Engineer: A lone tryptophan sits in a loop just past a lysine-bearing helix on our target, a LytTr DNA-binding domain-containing protein from Dokdonia, or possibly one domain of it. The binder is an antibody Fv.

The target sequence is MDHKVSDNSKKSIECLYGKIAFPLQKGFRFEDISDIQYIIANGSYSKVYFRNQKQLLVSKNLKFYELKLWDREFMRIHPSTLINFNYIKELDRSEGGSVIMQDGKQLPISRQKRLELEALIRENS

The starting design is VH: QVQLVQSGAEVVKPGASVKVSCKASGYIYGKMVIHWVRQAPGQGLEWIGSIHSFVDEKNYAQKFQGRATLTVDTSISTAYMELSRLRSDDTAVYYCTRPERGNDNGLAVWGKGTTVTVSS VL: DIVMTQTPLSLSVTPGQPASISCKSSQSLLDDDGNTYLSWYLQKPGQSPQSLIYKVSNRDSGVPDRFSGSGSGTDFTLKISRVEAEDVGVYYCGQNIDLTGTFGSGTKVEIK

Folding the sequences together gives this model.
């Protein structure tokens, strides 16, 4: 619905504050950053999981999104996984540790990253 | 309210190295993005490189490859730029600077600069 | 490295008159995310640079609306509709594609 009309060449799209543009084969999808729960690497692609169980496969790797979202409440908790900590339901310490997201997904976290996440939670509580 | 606080002026001899620090305040998520830019007397802005604390990514302008080294110590929120094999034409004000938001890469926040004088 | 070419190198402007600065890049500044990463900066005498415009046409916080940016691809323009005494300084365009940066040579703006 929120189409950005560029000049006659359509070579530039202005990204709105609080939104991120995901490239599609024939354009872009604009999504609220606050709707993103987590992003999982899928080879050279990334799969984006939203709050309403919507998913999007995008042709950018996880590092690209880690860099795009550096100023937001996201953390790379595993080589394959970038999470929004506003969607953490539970930190599970059993069997090396995992993060349970609001949609019930259980995601692995390294010991070092778990300690970092716990420290961030304490600083912001 | 993000501030970048740089180390004080340096006078160094040709052939030596200098290491400039940049302490960033206001990083809540433990993530730092720092660019380094210099300005020789009476000259324009010259980009040196960039570093990210949360990915293994450092970028250098071709001119500075092999002479500049960018590092970050996230425990004290401080970035460093080291320049080796100094020459008189490295005399400049060295700025640290950063973008404010991930979806606009413009360099929104600037340090006050560190004057490095290379004098024989 | 992307080369940024600015013209003119200096402007001497009567107060209240418009000014226009051109910036050309050696390659397109349109990124794969649909954004064009072209910024404008002002360095007032004795100060650090300050951000004016990001992503071609967006004014940074506190920047007066007499400043406007336009352009696409490789060709960009900064306009000042009515130059004031406080606008004196050196203006730079800069690109920020792929975690990099480079700057134009600068345009010195003075009041006649």
């Amino acid at each position: 619905m929120d189409h950005k009309v560029s000049d006659n060449s359509k070579k530039s799209i202005e990204c709105l504050y609080g939104k991120i543009a995901f490239p599609l084969q024939k354009g872009f999808r604009f999504e609220d950053i606050s709707d993103i729960q987590y992003i999982i690497a899928n080879g050279s692609y990334s799969k984006v999981y939203f709050r309403n169980q919507k998913q999007l496969l995008v042709s950018k790797n996880l590092k690209f999104y880690e860099l795009k979202l550096w100023d937001r409440e996201f953390m790379r908790i595993h080589p394959s996984t970038l999470i929004n900590f506003n969607y953490i339901k539970e930190l599970d310490r059993s069997e090396g540790g995992s993060v349970i997201m609001q949609d019930g997904k259980q995601l692995p976290i390294s010991r070092q990253k778990r300690l970092e996440l716990e420290a961030l939670i304490r600083e912001n509580s | 309210q993000v501030q970048l606080v740089q180390s004080g002026a340096e006078v160094v001899k040709p052939g030596a190295s200098v290491k400039v620090s940049c302490k960033a305040s206001g990083y809540i998520y433990g993530k730092m993005v720092i660019h380094w830019v210099r300005q020789a007397p009476g000259q324009g802005l010259e980009w040196i490189g960039s570093i990210h604390s949360f990915v293994d990514e450092k970028n250098y302008a071709q001119k500075f490859q092999g002479r500049a080294t960018l590092t970050v110590d996230t425990s004290i929120s401080t970035a460093y730029m080291e320049l080796s094999r100094l020459r008189s034409d490295d005399t400049a004000v060295y700025y640290c600077t950063r973008p404010e938001r991930g979806n606009d890469n413009g360099l929104a926040v600037w340090g006050k600069g560190t004057t490095v004088t290379v004098s024989s | 490295d992307i080369v940024m070419t600015q013209t003119p190198l200096s402007l001497s402007v009567t107060p209240g008159q418009p000014a226009s600065i051109s910036c050309k890049s050696s390659q397109s500044l349109l990124d794969d995310d649909g954004n064009t990463y072209l910024s404008w900066y002002l360095q007032k005498p004795g100060q650090s640079p300050q951000s004016l415009i990001y992503k071609v046409s967006n004014r940074d916080s506190g920047v007066p609306d007499r400043f406007s940016g336009s352009g696409s691809g490789t060709d960009f323009t900064l306009k000042i509709s009515r130059v004031e005494a406080e606008d004196v300084g050196v203006y730079y365009c800069g690109q920020n594609i792929d975690l990099t940066g480079t700057f134009g040579s600068g345009t010195k703006v003075e009041i006649k």

How should I read the results?

Analyst: Structures and outcomes alike are computed, with each effect judged from a predicted interface and nothing measured in a lab. Numbering is sequential along each chain, not by an antibody scheme. Binder residues are marked heavy-chain or light-chain; the rest, like that tryptophan, Trp70, are the target's. Each variant is compared with the parent, the best design so far.

Engineer: What does heavy-chain G102Q, in CDR-H3, do?

Analyst: It underperforms badly in silico. In the parent, the glycine's backbone hydrogen-bonds to Asp71, while the variant has no reliable pose. This close approach probably needs glycine's small size or backbone freedom.

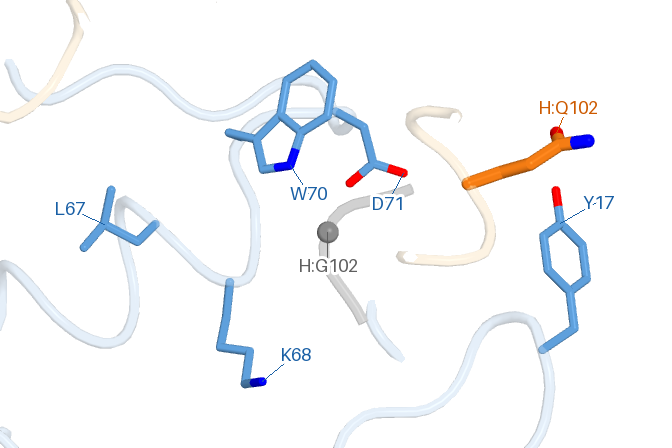
Heavy-chain G102Q laid onto the parent's pose near Trp70 and Asp71, with the old side chain gray, the new one orange and target residues blue. In every panel, a dashed line is a polar contact in that particular model; some don't hold up in repeat predictions, and the text doesn't count them.

Engineer: And heavy-chain I28T, E100K and N103P together?

Analyst: They are computed to be strongly unfavorable. Heavy-chain Ile28 has no stable contact, heavy-chain Glu100 grazes Trp70 and Asp71, and heavy-chain Asn103 hydrogen-bonds to the Lys19 backbone. No dependable pose remains. Proline cannot donate that bond, but the charge reversal could also be responsible.

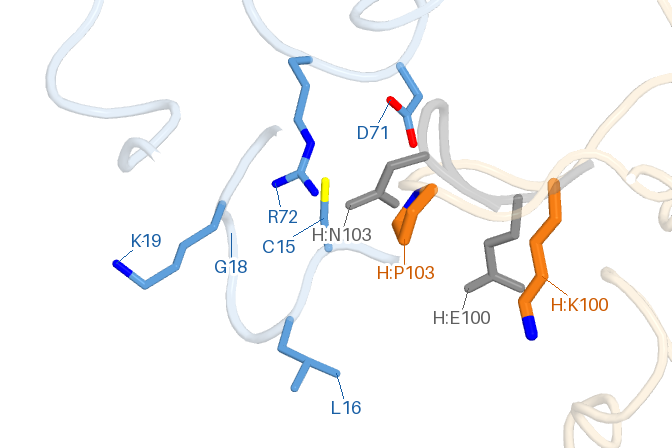
Heavy-chain N103P and E100K near Lys19, Asp71 and Arg72.

Engineer: What about heavy-chain R98T, at the base of CDR-H3?

Analyst: That variant is predicted to bind worse. Arginine lies against Trp70, and threonine makes no lasting contact, presumably because it is too short to reach the ring.

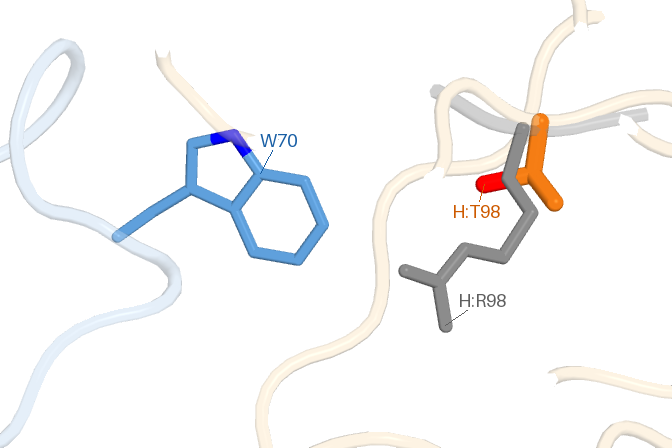
Heavy-chain R98T beside Trp70.

Engineer: How do heavy-chain Y27N and G102D fare with light-chain N58E?

Analyst: They are predicted to destabilize the complex severely. The parent has heavy-chain Tyr27 against Trp70, the glycine bonded to Asp71 and light-chain Asn58 hydrogen-bonded to Glu14; the variant cannot be placed with confidence. Both new acids could be repelled by those target acids, and the glycine is lost again, though no edit is isolated.

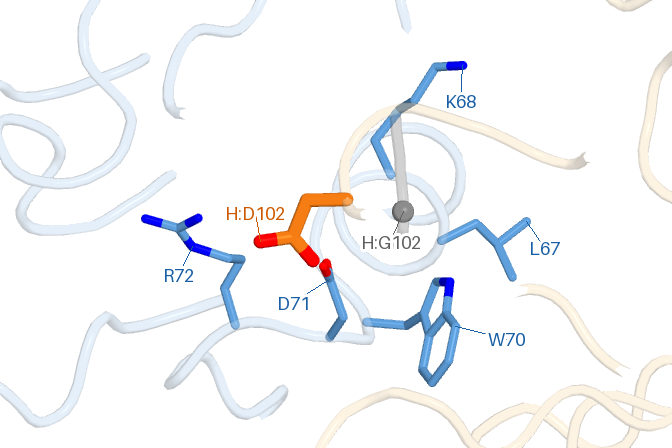
Heavy-chain G102D laid onto the parent's pose near Trp70 and Asp71.

Engineer: Take heavy-chain V33L with light-chain G34M.

Analyst: The pair underperforms in silico. Leucine packs against Trp70 as valine does. In CDR-L1, methionine reaches Phe28 and Phe30, but glycine's backbone bond with Ile13 goes, as does the hydrogen bond from light-chain Thr36 to Ser12. The greasy contact may not repay those losses, or leucine may fit less well.

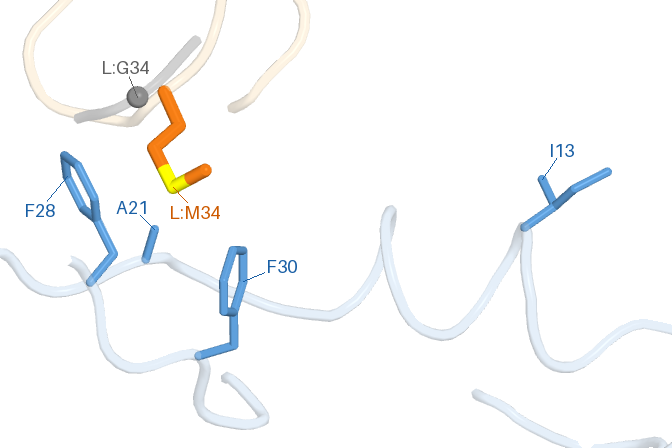
Light-chain G34M with Ile13, Ala21, Phe28 and Phe30.

Engineer: What happens with heavy-chain K31F and light-chain Y37E?

Analyst: Predicted binding is far worse, with no trustworthy pose. The lysine, in CDR-H1, rests on Trp70 and hydrogen-bonds to the backbone of Trp70, Arg72 and Phe74, which phenylalanine cannot do. The tyrosine's hydrogen bond to Lys68 is also at stake, so either edit could contribute.

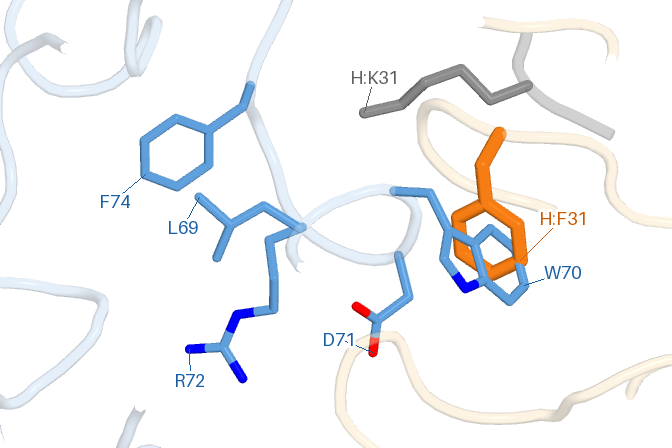
Heavy-chain K31F laid onto the parent's pose near Trp70, Arg72 and Phe74.

Engineer: And heavy-chain R98L with light-chain G34V?

Analyst: This combination is computed to be highly unfavorable. It replaces the arginine against Trp70 and the glycine bonded to Ile13, and the pose becomes uncertain. Leucine may lack reach, and branched valine may strain CDR-L1.

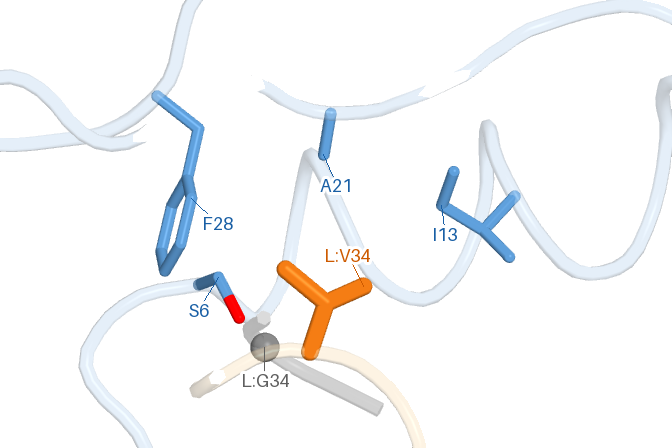
Light-chain G34V near Ile13, Ala21 and Phe28.

Engineer: Suppose heavy-chain Y27I and R98I go in together.

Analyst: The variant underperforms by a wide margin in silico. Both original residues lean on Trp70, and with isoleucines no convincing pose emerges. Hydrophobicity alone seems a poor substitute for an aromatic ring and a long cation beside the indole.

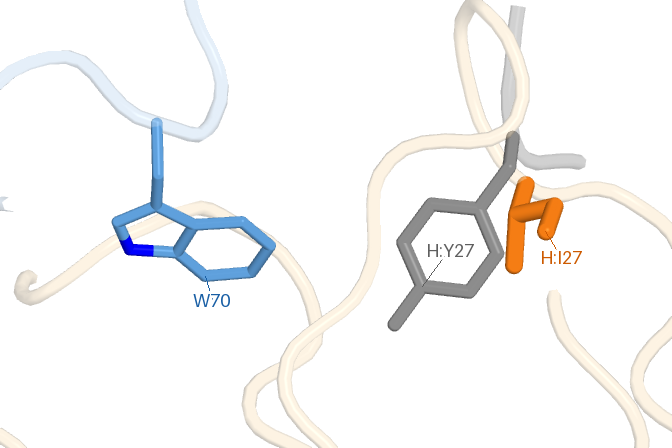
Heavy-chain Y27I beside Trp70.

Engineer: What of heavy-chain R101Q with light-chain N35F?

Analyst: They are predicted to destabilize the complex. Glutamine touches Asp71, where arginine lies on Tyr17. Phenylalanine trades asparagine's bond to the Cys15 backbone for packing on Leu16, Ala21 and Phe30, and the neighboring CDR-L1 bonds to Ile13 and Ser12 disappear. Again, added packing may be too little return for lost hydrogen bonds.

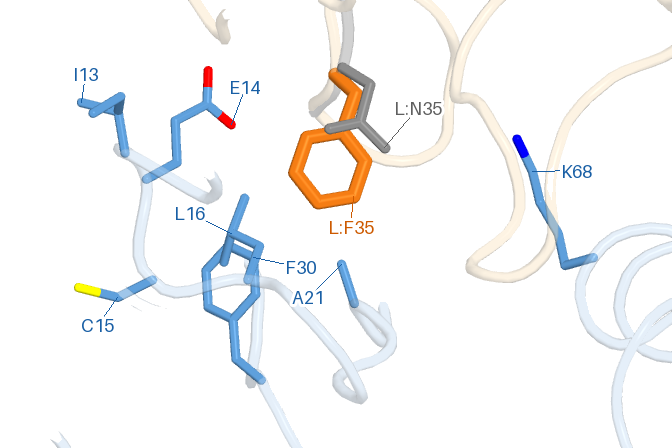
Light-chain N35F with Cys15, Leu16, Ala21 and Phe30.

Engineer: How about heavy-chain R101K with light-chain D32E and G34R?

Analyst: This variant is predicted to bind better and becomes the parent. The pose shifts. Light-chain Arg34 hydrogen-bonds to the backbone of Ile13, pairs backbones with Cys15, and packs on Cys15, Ala21, Phe28 and Phe30. Light-chain Glu32 keeps the salt bridge to Lys60 and reaches Phe64, while heavy-chain Lys101 leaves Tyr17 and only brushes Asp71.

Elsewhere, heavy-chain Tyr29 gains Asn124, light-chain Asp31 forms a salt bridge with Lys68, and light-chain Thr36 switches from Ser12 to Glu14. Light-chain Asn35 and Tyr37 lose their hydrogen bonds. Arginine may suit this patch by combining methionine-like packing with hydrogen bonding, but the three edits share the credit.

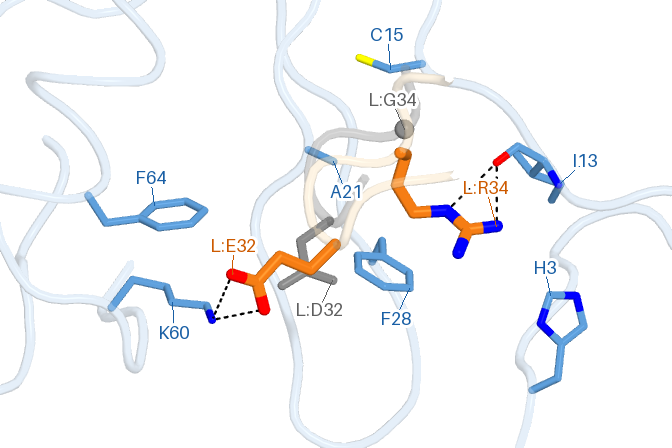
Light-chain G34R and D32E near Ile13, Cys15, Phe28, Lys60 and Phe64, with the old binder laid onto the new pose.

Engineer: What do light-chain I97S and L99I do in CDR-L3?

Analyst: They outperform the parent in silico and are carried forward. The old leucine only skims Trp70, and neither the old isoleucine nor the new residues hold a contact. The contacts don't explain this gain.

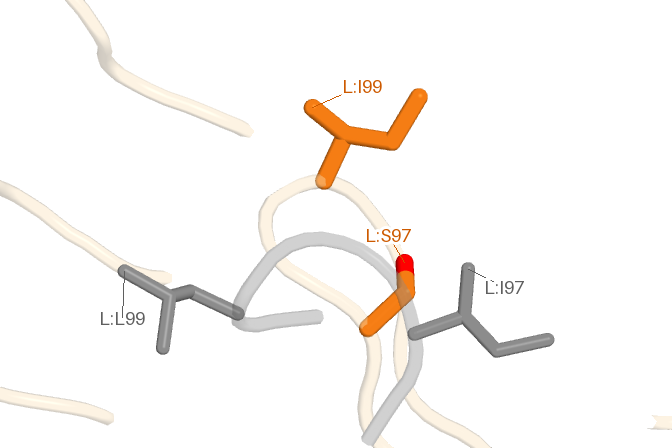
Light-chain L99I and I97S, with the old binder laid onto the new pose and no target residue close enough to draw.

Engineer: And heavy-chain Y29I and D104E with light-chain D98S?

Analyst: The set is computed to be very unfavorable, leaving no credible pose. In the parent, heavy-chain Tyr29 spreads across Asp71, Arg72, Glu73, Phe85 and Asn124, light-chain Asp98 forms a salt bridge with Lys68, and heavy-chain Asp104 hardly meets Trp70 and Asp71. Losing the broad ring or the charge pair seems the likeliest cause.

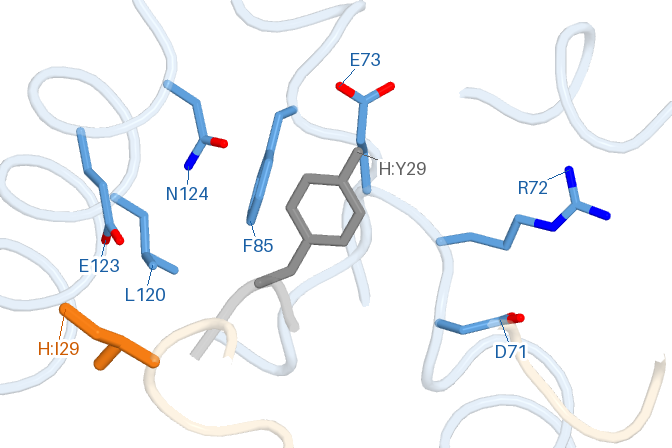
Heavy-chain Y29I laid onto the parent's pose near Arg72, Glu73, Phe85 and Asn124.

Engineer: What if heavy-chain K31F comes with light-chain T36Y?

Analyst: Predicted binding is much worse, and the pose is unresolved. The lysine's bonds to the Trp70 and Phe74 backbone are removed, along with the threonine that bonds to Glu14. Both variants containing K31F fare poorly, suggesting that this backbone needs a donor, although that edit never appears alone.

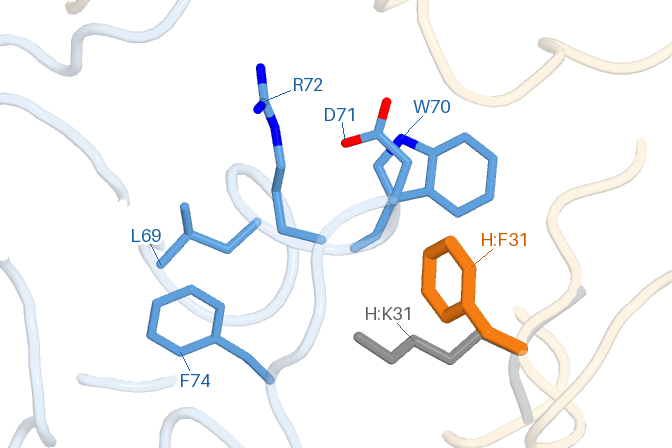
Heavy-chain K31F laid onto the parent's pose beside Trp70 and Phe74.

Engineer: How do heavy-chain V55A and E100D compare?

Analyst: They are computed to be about neutral, so the parent stays. In CDR-H2, valine's packing on helix residues Lys63, Glu66 and Leu67 gives way to a hydrogen bond from alanine's backbone to Lys63, perhaps an even trade. Either acid in CDR-H3 only grazes Asp71.

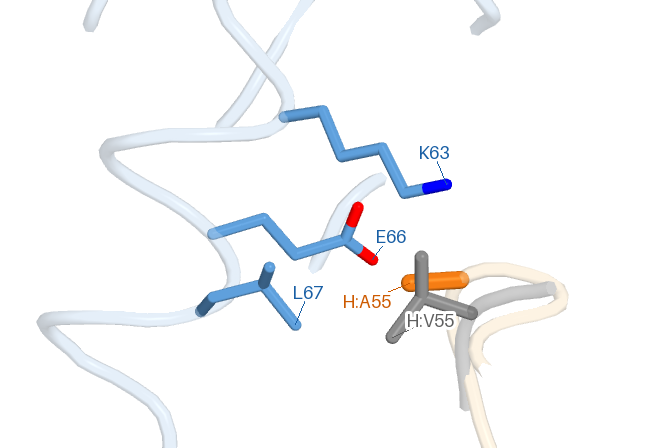
Heavy-chain V55A with Lys63, Glu66 and Leu67.

Engineer: Consider light-chain D33G, Y37W and D98P.

Analyst: Together they are predicted to destabilize the complex greatly. Both aspartates' salt bridges to Lys68 vanish. Glycine only brushes Ala21 and Phe28, proline holds no contact, and tryptophan loses tyrosine's faint touch on Lys68. The pose moves: light-chain Glu32 gains Phe28, but light-chain Arg34 loses Ile13, its Cys15 backbone bond and Ala21. The acids around Lys68 may hold CDR-L1 in place.

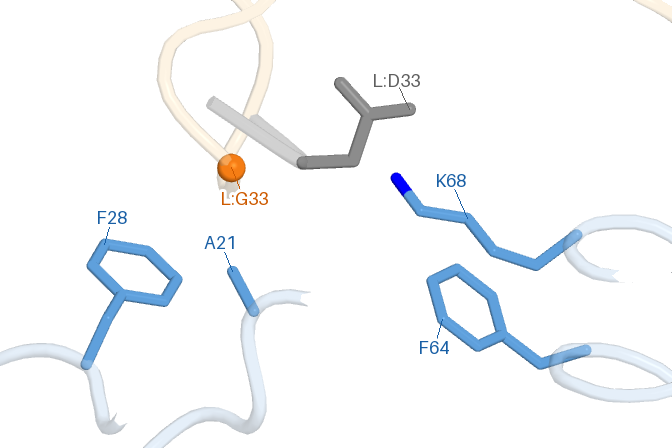
Light-chain D33G with Ala21, Phe28, Phe64 and Lys68.

Engineer: What about heavy-chain D104G alone?

Analyst: It is computed to be favorable and joins the parent. Aspartate lightly touches Trp70 and Asp71, glycine just Trp70, and light-chain Asp98 gains packing on Lys68. Removing an acid near Asp71 may ease repulsion, or glycine may relax CDR-H3; contacts this faint cannot settle it.

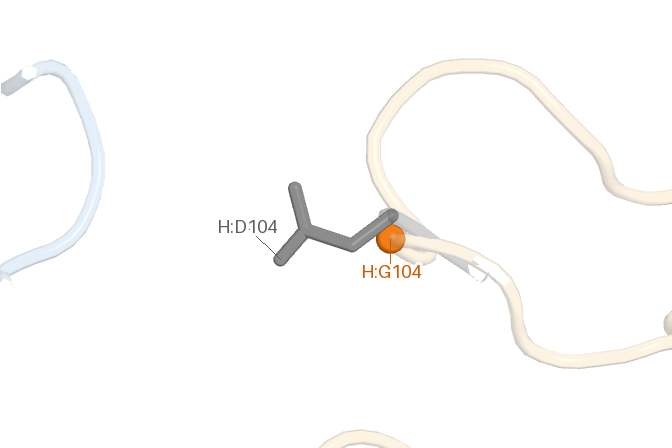
Heavy-chain D104G, with no target residue close enough to draw.

Engineer: And light-chain R34G with D98E?

Analyst: That pair is predicted to bind worse. Glycine keeps none of arginine's bonds or packing, while light-chain Glu32 loses Phe64 and light-chain Thr36 loses Glu14. The new glutamate retains the Lys68 salt bridge and adds Leu67; heavy-chain Lys31 gains a bond to the Leu69 backbone, and heavy-chain Lys101 packs on Asp71. Since the charge pair survives, the missing arginine is the likelier cause.

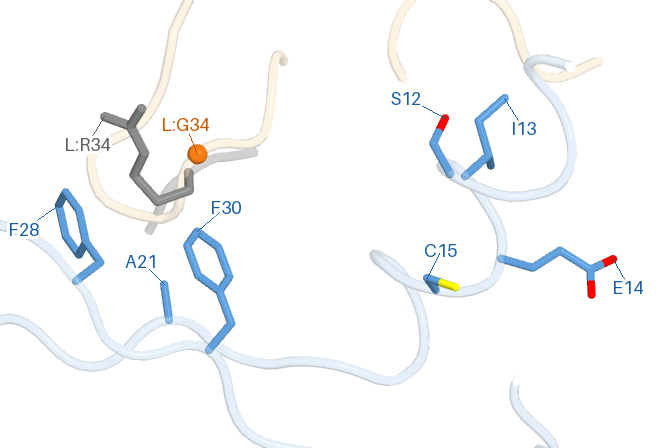
Light-chain R34G with Ile13, Cys15, Ala21, Phe28 and Phe30.

Engineer: Which design is best overall?

Analyst: The one carrying heavy-chain R101K and D104G with light-chain D32E, G34R, I97S and L99I. It far outperforms the start in silico, with a confidently predicted interface.

Its sequence is VH: QVQLVQSGAEVVKPGASVKVSCKASGYIYGKMVIHWVRQAPGQGLEWIGSIHSFVDEKNYAQKFQGRATLTVDTSISTAYMELSRLRSDDTAVYYCTRPEKGNGNGLAVWGKGTTVTVSS VL: DIVMTQTPLSLSVTPGQPASISCKSSQSLLDEDRNTYLSWYLQKPGQSPQSLIYKVSNRDSGVPDRFSGSGSGTDFTLKISRVEAEDVGVYYCGQNSDITGTFGSGTKVEIK

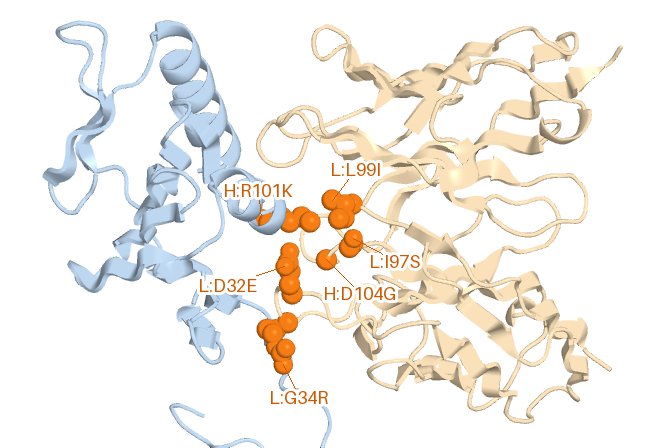
The whole final complex, target pale blue and binder pale orange, with side chains that differ from the start as orange spheres.

Engineer: So what does this target want from a binder?

Analyst: The predictions favor surrounding Trp70 with nonpolar surface, here from heavy-chain Ile28, Val33, Phe54 and Pro99. Nearby they favor a donor for the target backbone at heavy-chain Lys31, a broad aromatic at heavy-chain Tyr29, and glycine at heavy-chain positions 102 and 104. The target's lysines suit acids: light-chain Asp31, Asp33 and Asp98 for Lys68, light-chain Glu32 for Lys60, and heavy-chain Glu57 for Lys63. The patch from Ile13 to Phe30 appears to suit light-chain Arg34, which both packs and hydrogen-bonds.

They disfavor replacing heavy-chain Gly102, shortening heavy-chain Arg98, stripping acids from around Lys68, and trading CDR-L1 hydrogen bonds for purely hydrophobic contact. Much of this rests on grouped edits, so the individual preferences remain inferences.